# Mutants of a nanobody designed against a Desulfosporosinus 3D domain-containing protein

Target, the 3D domain-containing protein or one domain of it: MGGLRPNLVVLFDTLPIGARVIVGTDSSEWVGNYGGVIDGVLFLTNARLFSNVGNPIDGIQSVVRIPIINLQYVSY

Starting nanobody (both chains are numbered sequentially): QVQLQESGGGLVQAGGSLRLSCAVSGITISTYNLYWYRQAPGKQRELVAIIFDDGEESYADSAKGRFTISRDNTKNTVYLQMDNLKPEDTAVYYCNANDDDDDYWGQGTQVTVSS

The two are predicted to dock like this:
Amino acid sequence: MGGLRPNLVVLFDTLPIGARVIVGTDSSEWVGNYGGVIDGVLFLTNARLFSNVGNPIDGIQSVVRIPIINLQYVSY
Amino acid sequence: QVQLQESGGGLVQAGGSLRLSCAVSGITISTYNLYWYRQAPGKQRELVAIIFDDGEESYADSAKGRFTISRDNTKNTVYLQMDNLKPEDTAVYYCNANDDDDDYWGQGTQVTVSS
């Protein structure tokens, strides 16, 4: 990864573990609990994937690994 | 009904070692993702290490090369071996287990590293 985006670094430094977040990628959203960041990878726990029209795509996943470089936004 | 009980914390000199244990009851840990977090006074809780249900491990930069997460499924216990401890490792350490629906936390164990 070429590095963490500055706004996301500040956000994740202040976001409490367990906070419920919505994170957007190019075509979909994840809703899950903030579990921390290691090596530029965001960990969400108890997370669910939604399509761009808001339909759940899959069941709840205990942990999801999302490279921060793939994030478009974080809402909390 | 589900309980995670940390133990093994204490006071240790810099350069020393501790092994933390997290005894789990009410669930069988073998299919859970297992985590160690820590929180120093005045700081946010931070992720230290993960052992996934498939056995893969991940470590924060501050822990790499010094800490090892492991599990003993026969004792239903998660461990954190901490070597070459530094004063910056002083914190309350928490274990965490989660599955699809549930997220379980222990009460924490204090680790204090003196210079």

All structures here are computed, and every statement about binding rests on prediction rather than measurement.

## S58Y

S58, in the nanobody's CDR2, rests against target I38. With tyrosine here, the mutant is a poorer predicted binder than the starting design, which remains the current lead. The model cannot place it reliably on the target, perhaps because the ring needs more room than this site offers.

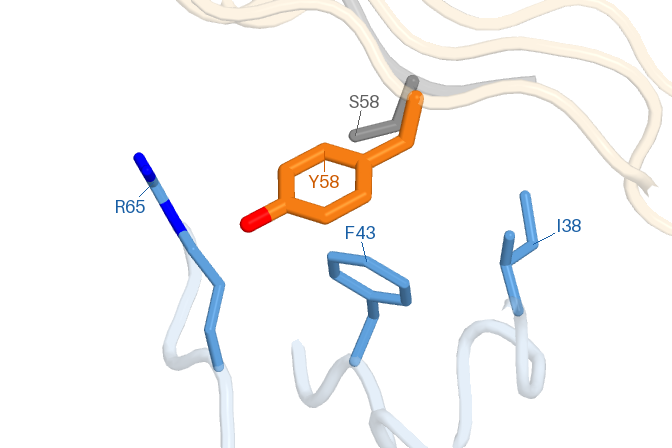
S58Y near target I38, F43 and R65, with the old side chain gray, the new one orange and target residues blue. In every panel, a dashed line is a polar contact in that particular model; the discussion ignores those that don't recur across predictions.

## N98L

N98, in CDR3, lies against target S62 and hydrogen-bonds to its backbone. The mutation is expected to reduce affinity sharply. No dependable complex emerges; leucine has no polar group to offer that backbone, which may contribute.

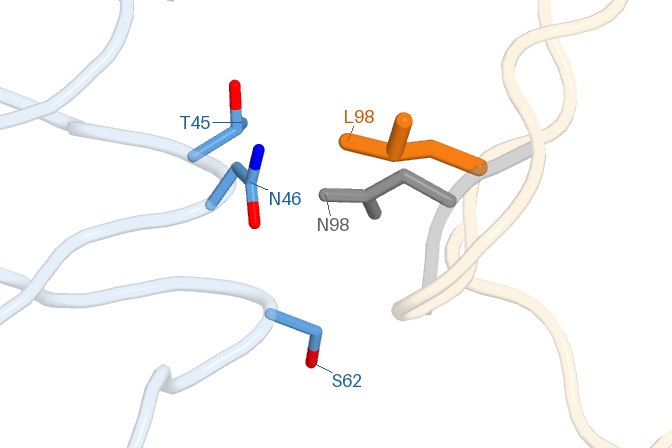
N98L with target T45, N46 and S62.

## E56Q + D101Y

E56, in CDR2, forms a salt bridge with target R65, while D101, in CDR3, grazes target N46. Predicted binding is essentially unchanged, and neither mutation is kept. Q56 hydrogen-bonds to R65 and Y101 meets target I60, but the nanobody's framework Y37 no longer packs against target G35. The gains and losses may cancel.

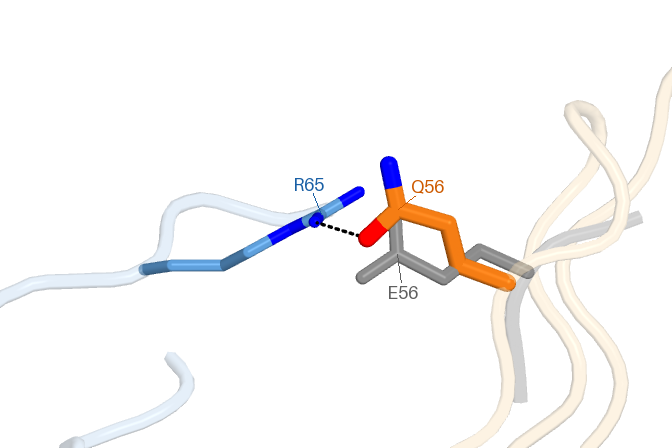
E56Q with target R65.

## E57K

E57, in CDR2, has no lasting contact with the target. By the model, the mutant is about as likely to bind as the current lead, which stands. K57 also stays clear of the target, probably explaining why charge reversal is tolerated. The hydrogen bond from nanobody N98 to the target S62 backbone disappears without evident cost.

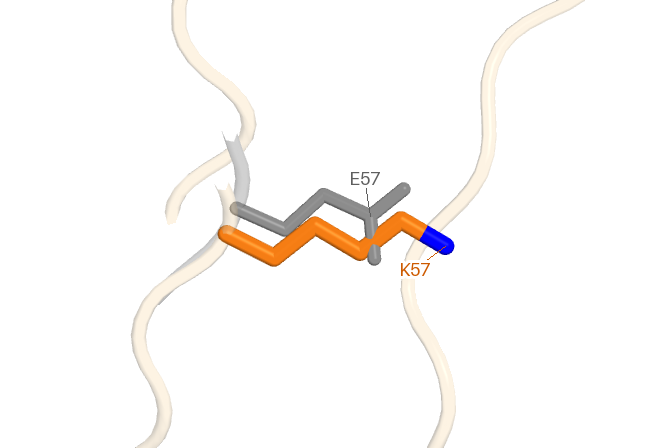
E57K, with no target residue close enough to be drawn.

## F52E + N98D

F52, in CDR2, lies against target F43, V63 and R65, and N98 bonds to the target S62 backbone. Introducing both acids gives a poorer predicted binder. Its binding geometry is uncertain, so the loss cannot be traced to either position.

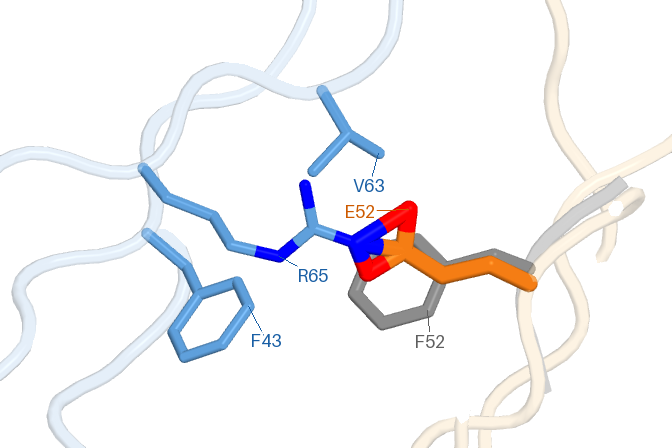
F52E with target F43, V63 and R65.

## N33S + Y35R

In CDR1, N33 hydrogen-bonds to target S62, and Y35 lightly brushes target T45, S62 and V63. This mutant is far less likely to bind, by the model, and finds no convincing orientation. Serine may be too short to reach S62, or arginine may suit these uncharged neighbors badly.

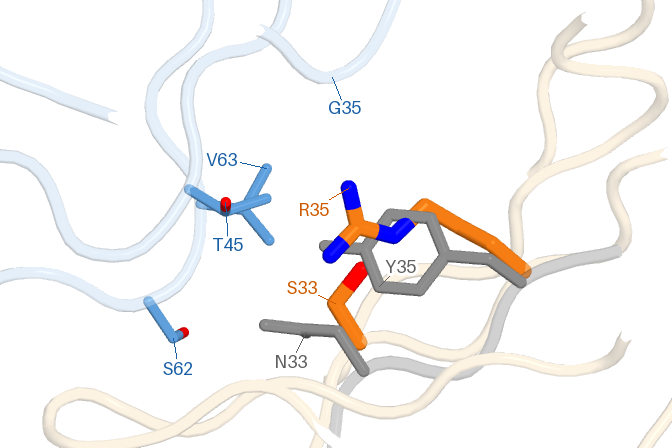
N33S and Y35R with target G35, T45, S62 and V63.

## I50M + F52T

I50, in CDR2, contacts target I38 and F43, next to F52 and its target partners F43, V63 and R65. A large drop in affinity is expected, and the complex cannot be modelled with confidence. Reshaping both side chains at once plausibly spoils the fit to this hydrophobic patch.

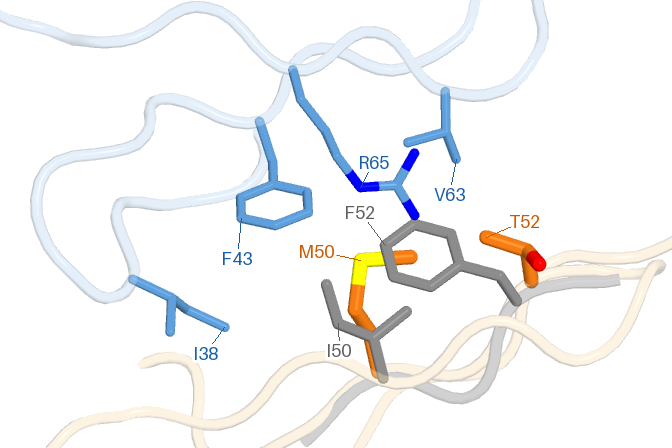
I50M and F52T with target I38, F43, V63 and R65.

## S58A

This mutation removes the hydroxyl from S58, which touches target I38. It is expected to leave affinity about the same and is not retained. A58 keeps the I38 contact. Together with S58Y, this suggests that small size matters more here than polarity.

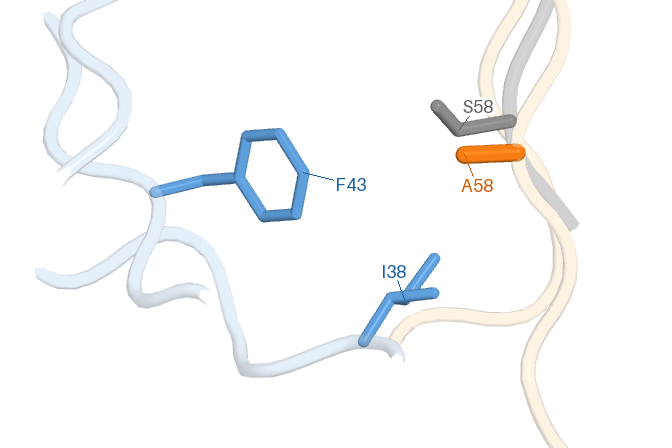
S58A with target I38 and F43.

## Y59H + D101E

Y59, in CDR2, makes marginal contact with target I38 and D39, as D101 does with target N46. The mutant is a better predicted binder and becomes the current lead. H59 remains peripheral, E101 has no steady partner, and nanobody D100 loses its hydrogen bond to the target S62 backbone. These contacts do not explain the gain.

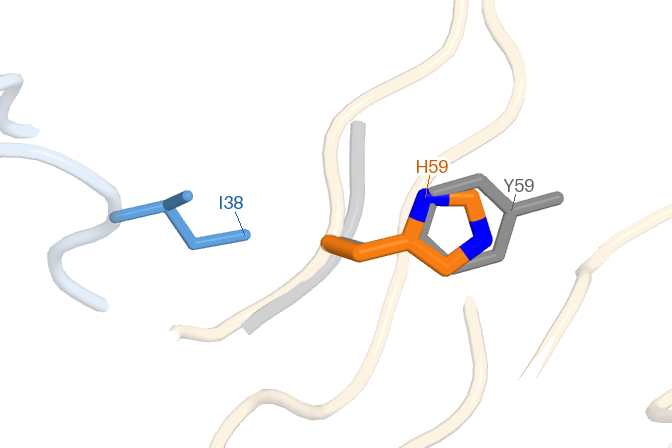
Y59H with target I38.

## F52L

The F52 ring spans target F43, V63 and R65. Replacing it with leucine is expected to enhance affinity, and the mutation is carried forward. L52 keeps V63 and R65 but gives up F43, while nanobody D54 gains a salt bridge with R65. The smaller side chain may let the acidic CDR2 loop approach the arginine more closely.

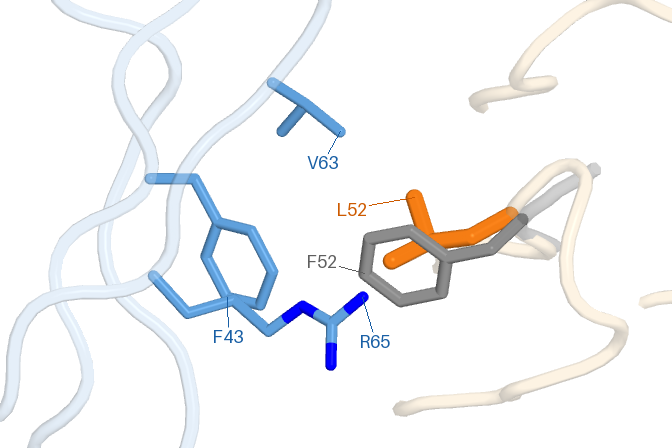
F52L with target F43, V63 and R65.

## Y35I + D100E

Y35 now skims target T45 and V63, and D100, in CDR3, is just within reach of target N46, I60 and S62. The result is a much poorer predicted binder. E100 gains a backbone hydrogen bond to N46 and lies along target I60, Q61 and S62, and framework Q44 bonds to the target T14 backbone. However, I35 makes no stable contact and N98 loses its bond to S62. The tyrosine may matter more than its light contacts imply.

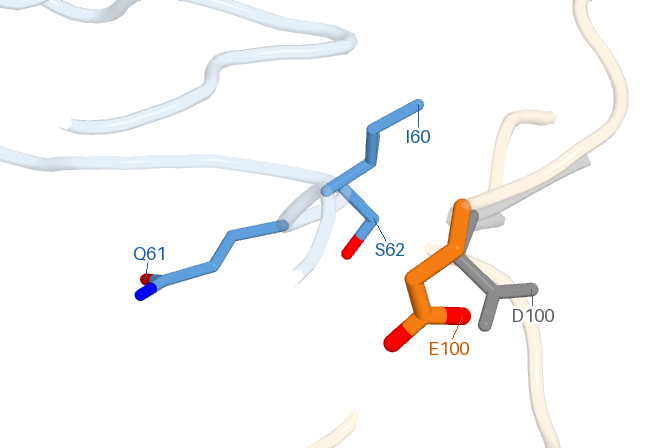
D100E with target I60, Q61 and S62.

## D54F + E56K

Both D54 and E56 form salt bridges with target R65 in the current lead. The pair of mutations is expected to reduce affinity greatly. No reliable binding mode is found, probably because both acids are gone and lysine brings a like charge near the arginine.

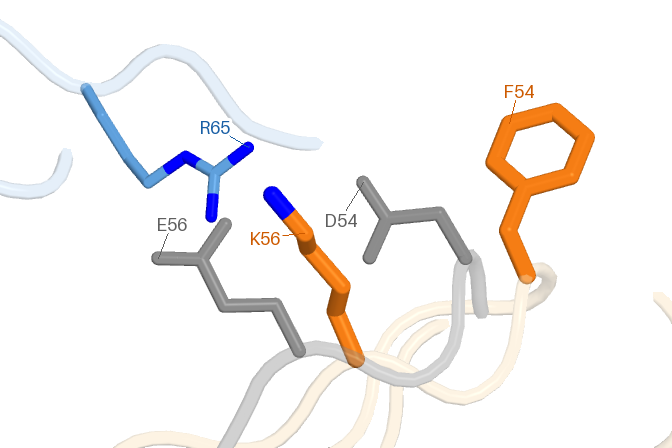
D54F and E56K with target R65.

## I50P + S58A

I50 sits against target F43, and S58 against target I38. By the model, this mutant is less likely to bind. P50 still reaches F43, now joined by framework L47, and D100 meets target S62, but A58 leaves I38 and N98 loses its bond to S62. As S58A alone was neutral earlier, proline is the likelier cause, perhaps by distorting its strand.

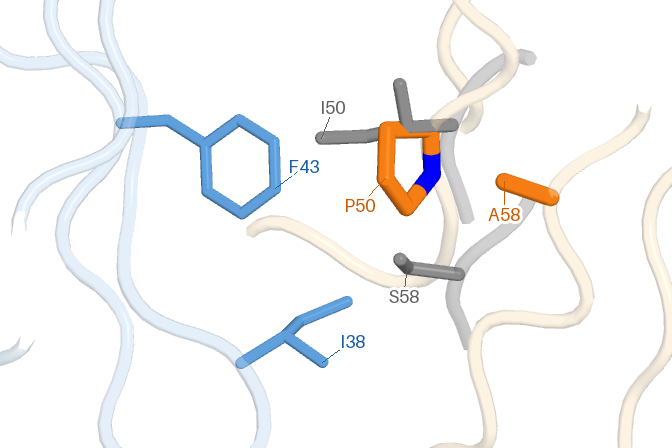
I50P and S58A with target I38 and F43.

## Y35V + D100K

Y35 has slight contact with target T45 and V63, and D100 with target N46, I60 and S62. Expected affinity falls steeply. K100 touches S62 and Q44 bonds to the target T14 backbone, while V35 has no steady contact and N98 again loses its bond to S62. The resemblance to Y35I + D100E, despite the opposite charge at 100, points toward loss of the tyrosine.

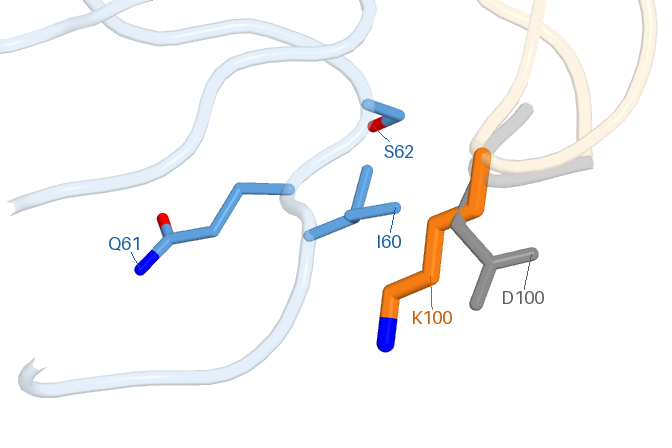
D100K with target I60, Q61 and S62.

## I50L + L52T

I50 contacts target F43, and L52 contacts target V63 and R65. The mutant is a far poorer predicted binder, with no well-defined placement. As with I50M + F52T, the site may depend on isoleucine's shape at 50, or disfavor threonine at 52; these pairs cannot distinguish the two.

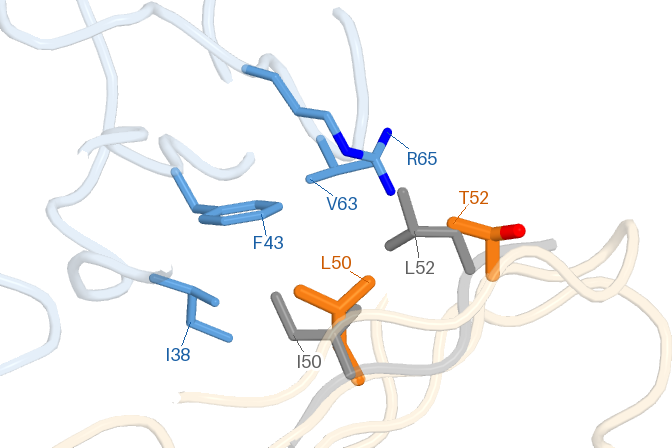
I50L and L52T with target I38, F43, V63 and R65.

## N33L + Y35S

N33 hydrogen-bonds to target S62, and Y35 sits at the edge of target T45 and V63. The model makes binding much less likely. L33 trades the hydrogen bond for contact with V63, S35 has no consistent partner, and N98 loses its bond to S62 while touching T45. Losing both bonds to S62 along with the aromatic ring probably loosens this region.

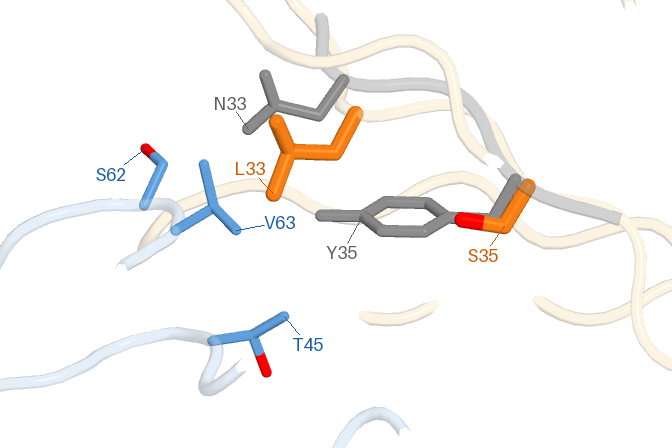
N33L and Y35S with target T45, S62 and V63.

## D54E + E56R

D54 and E56 each pair with target R65. These mutations are expected to reduce affinity substantially, and the model settles on no trustworthy arrangement. An acid remains at 54, so repulsion between nanobody R56 and target R65 is a plausible cause, in line with the earlier lysine at 56.

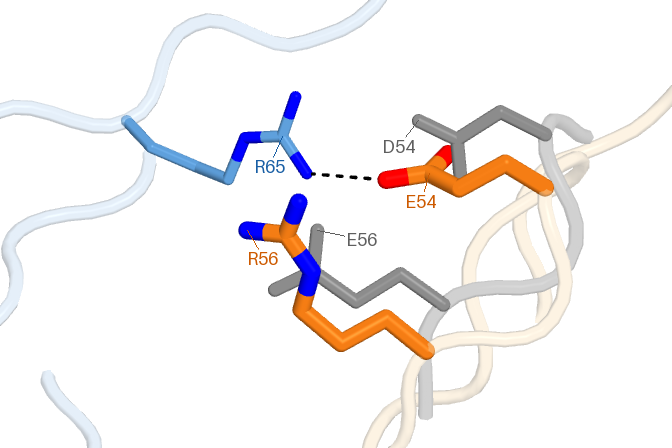
D54E and E56R with target R65.

## E57I + D100E

E57 has no steady target partner, and D100 only grazes target N46, I60 and S62. This mutant is more likely to bind, by the model, and takes over as the current lead. I57 stays off the target, E100 lies against target Q61 and S62, and Q44 bonds to the target T14 backbone, although L52 loses contact with target R65. Glutamate's longer reach may help, but neither mutation is isolated. The result strengthens the suspicion that Y35I caused the earlier loss with D100E.

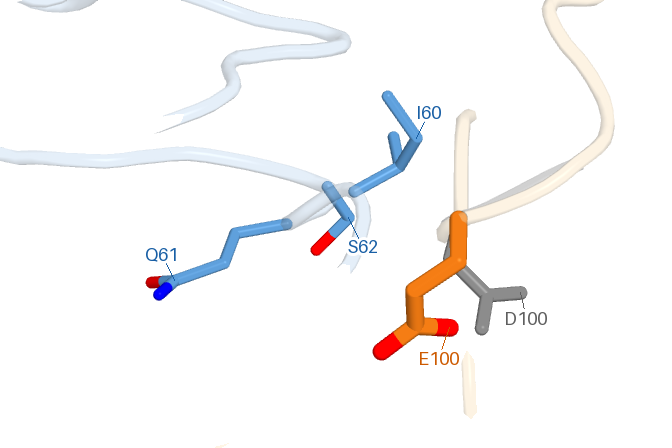
D100E with target I60, Q61 and S62.

## L52D + S58A

L52 now touches target V63, and S58 touches target I38. The mutant is a better predicted binder, and both mutations are kept. D52 forms a salt bridge with target R65, A58 retains I38, and L47 gains target F43. Meanwhile, D54 loses its bridge to R65, E56 no longer packs against it, and I50 leaves I38.

Since S58A was neutral in an earlier background, the new charge pair probably drives the gain. The acid in F52E + N98D may have been too long, or undermined by its partner mutation.

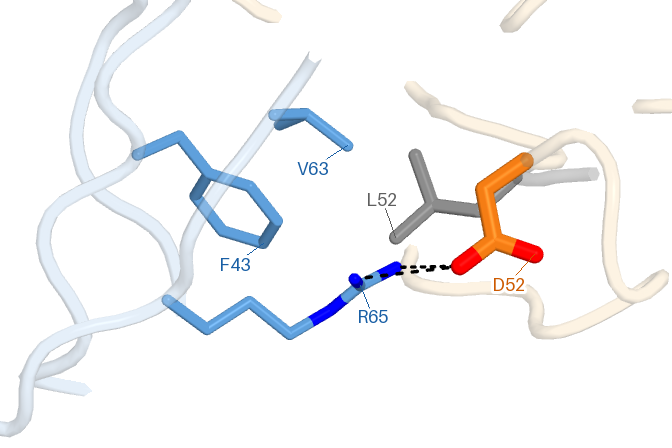
L52D with target F43, V63 and R65.

## Final design

The last mutant is the best overall and a far better predicted binder than the start, with a confidently modelled interface. Relative to the starting nanobody, it carries F52D + E57I + S58A + Y59H + D100E + D101E.

Final sequence: QVQLQESGGGLVQAGGSLRLSCAVSGITISTYNLYWYRQAPGKQRELVAIIDDDGEIAHADSAKGRFTISRDNTKNTVYLQMDNLKPEDTAVYYCNANDEEDDYWGQGTQVTVSS

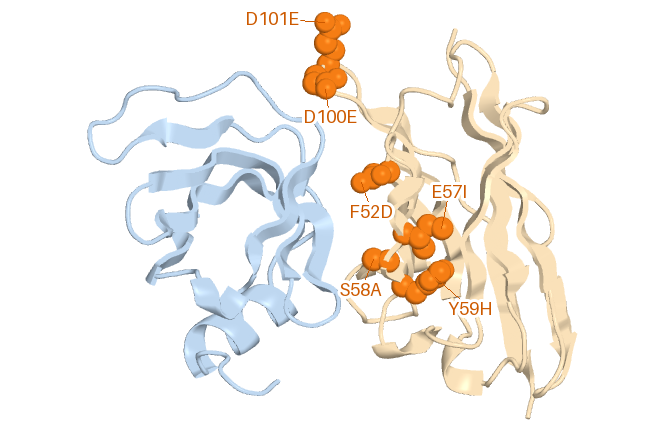
The final complex, with the target pale blue, the nanobody pale orange and the side chains that differ from the start as orange spheres.

## What the predictions favor

The predictions favor hydrophobic cover for the target's I17, G35, G36, I38 and F43. Nanobody Y37, R45 and W105 surround I17, L47 spans G36, I38 and F43, I50 meets F43, and a small alanine or serine at 58 fits against I38. The framework also supplies hydrogen bonds from Y37 and Q44 to the target backbone at G35 and T14, and a salt bridge from K64 to target D39, which has the like-charged nanobody D61 nearby. These framework positions were never mutated, so their importance is inferred from contacts alone.

Target R65 is best served by an acid in CDR2, provided in the final design by D52. Around target S62, the predictions favor polar side chains: N33 and N98 for hydrogen bonds, with E100 alongside. Position 57 makes no steady contact and accepts varied chemistry.

The changes to avoid are a bulky ring at 58 and leucine at 98. Positive charge at 56, threonine at 52 and replacement of N33, Y35 or I50 also consistently accompany poorer predicted binding, although each is seen only alongside another mutation.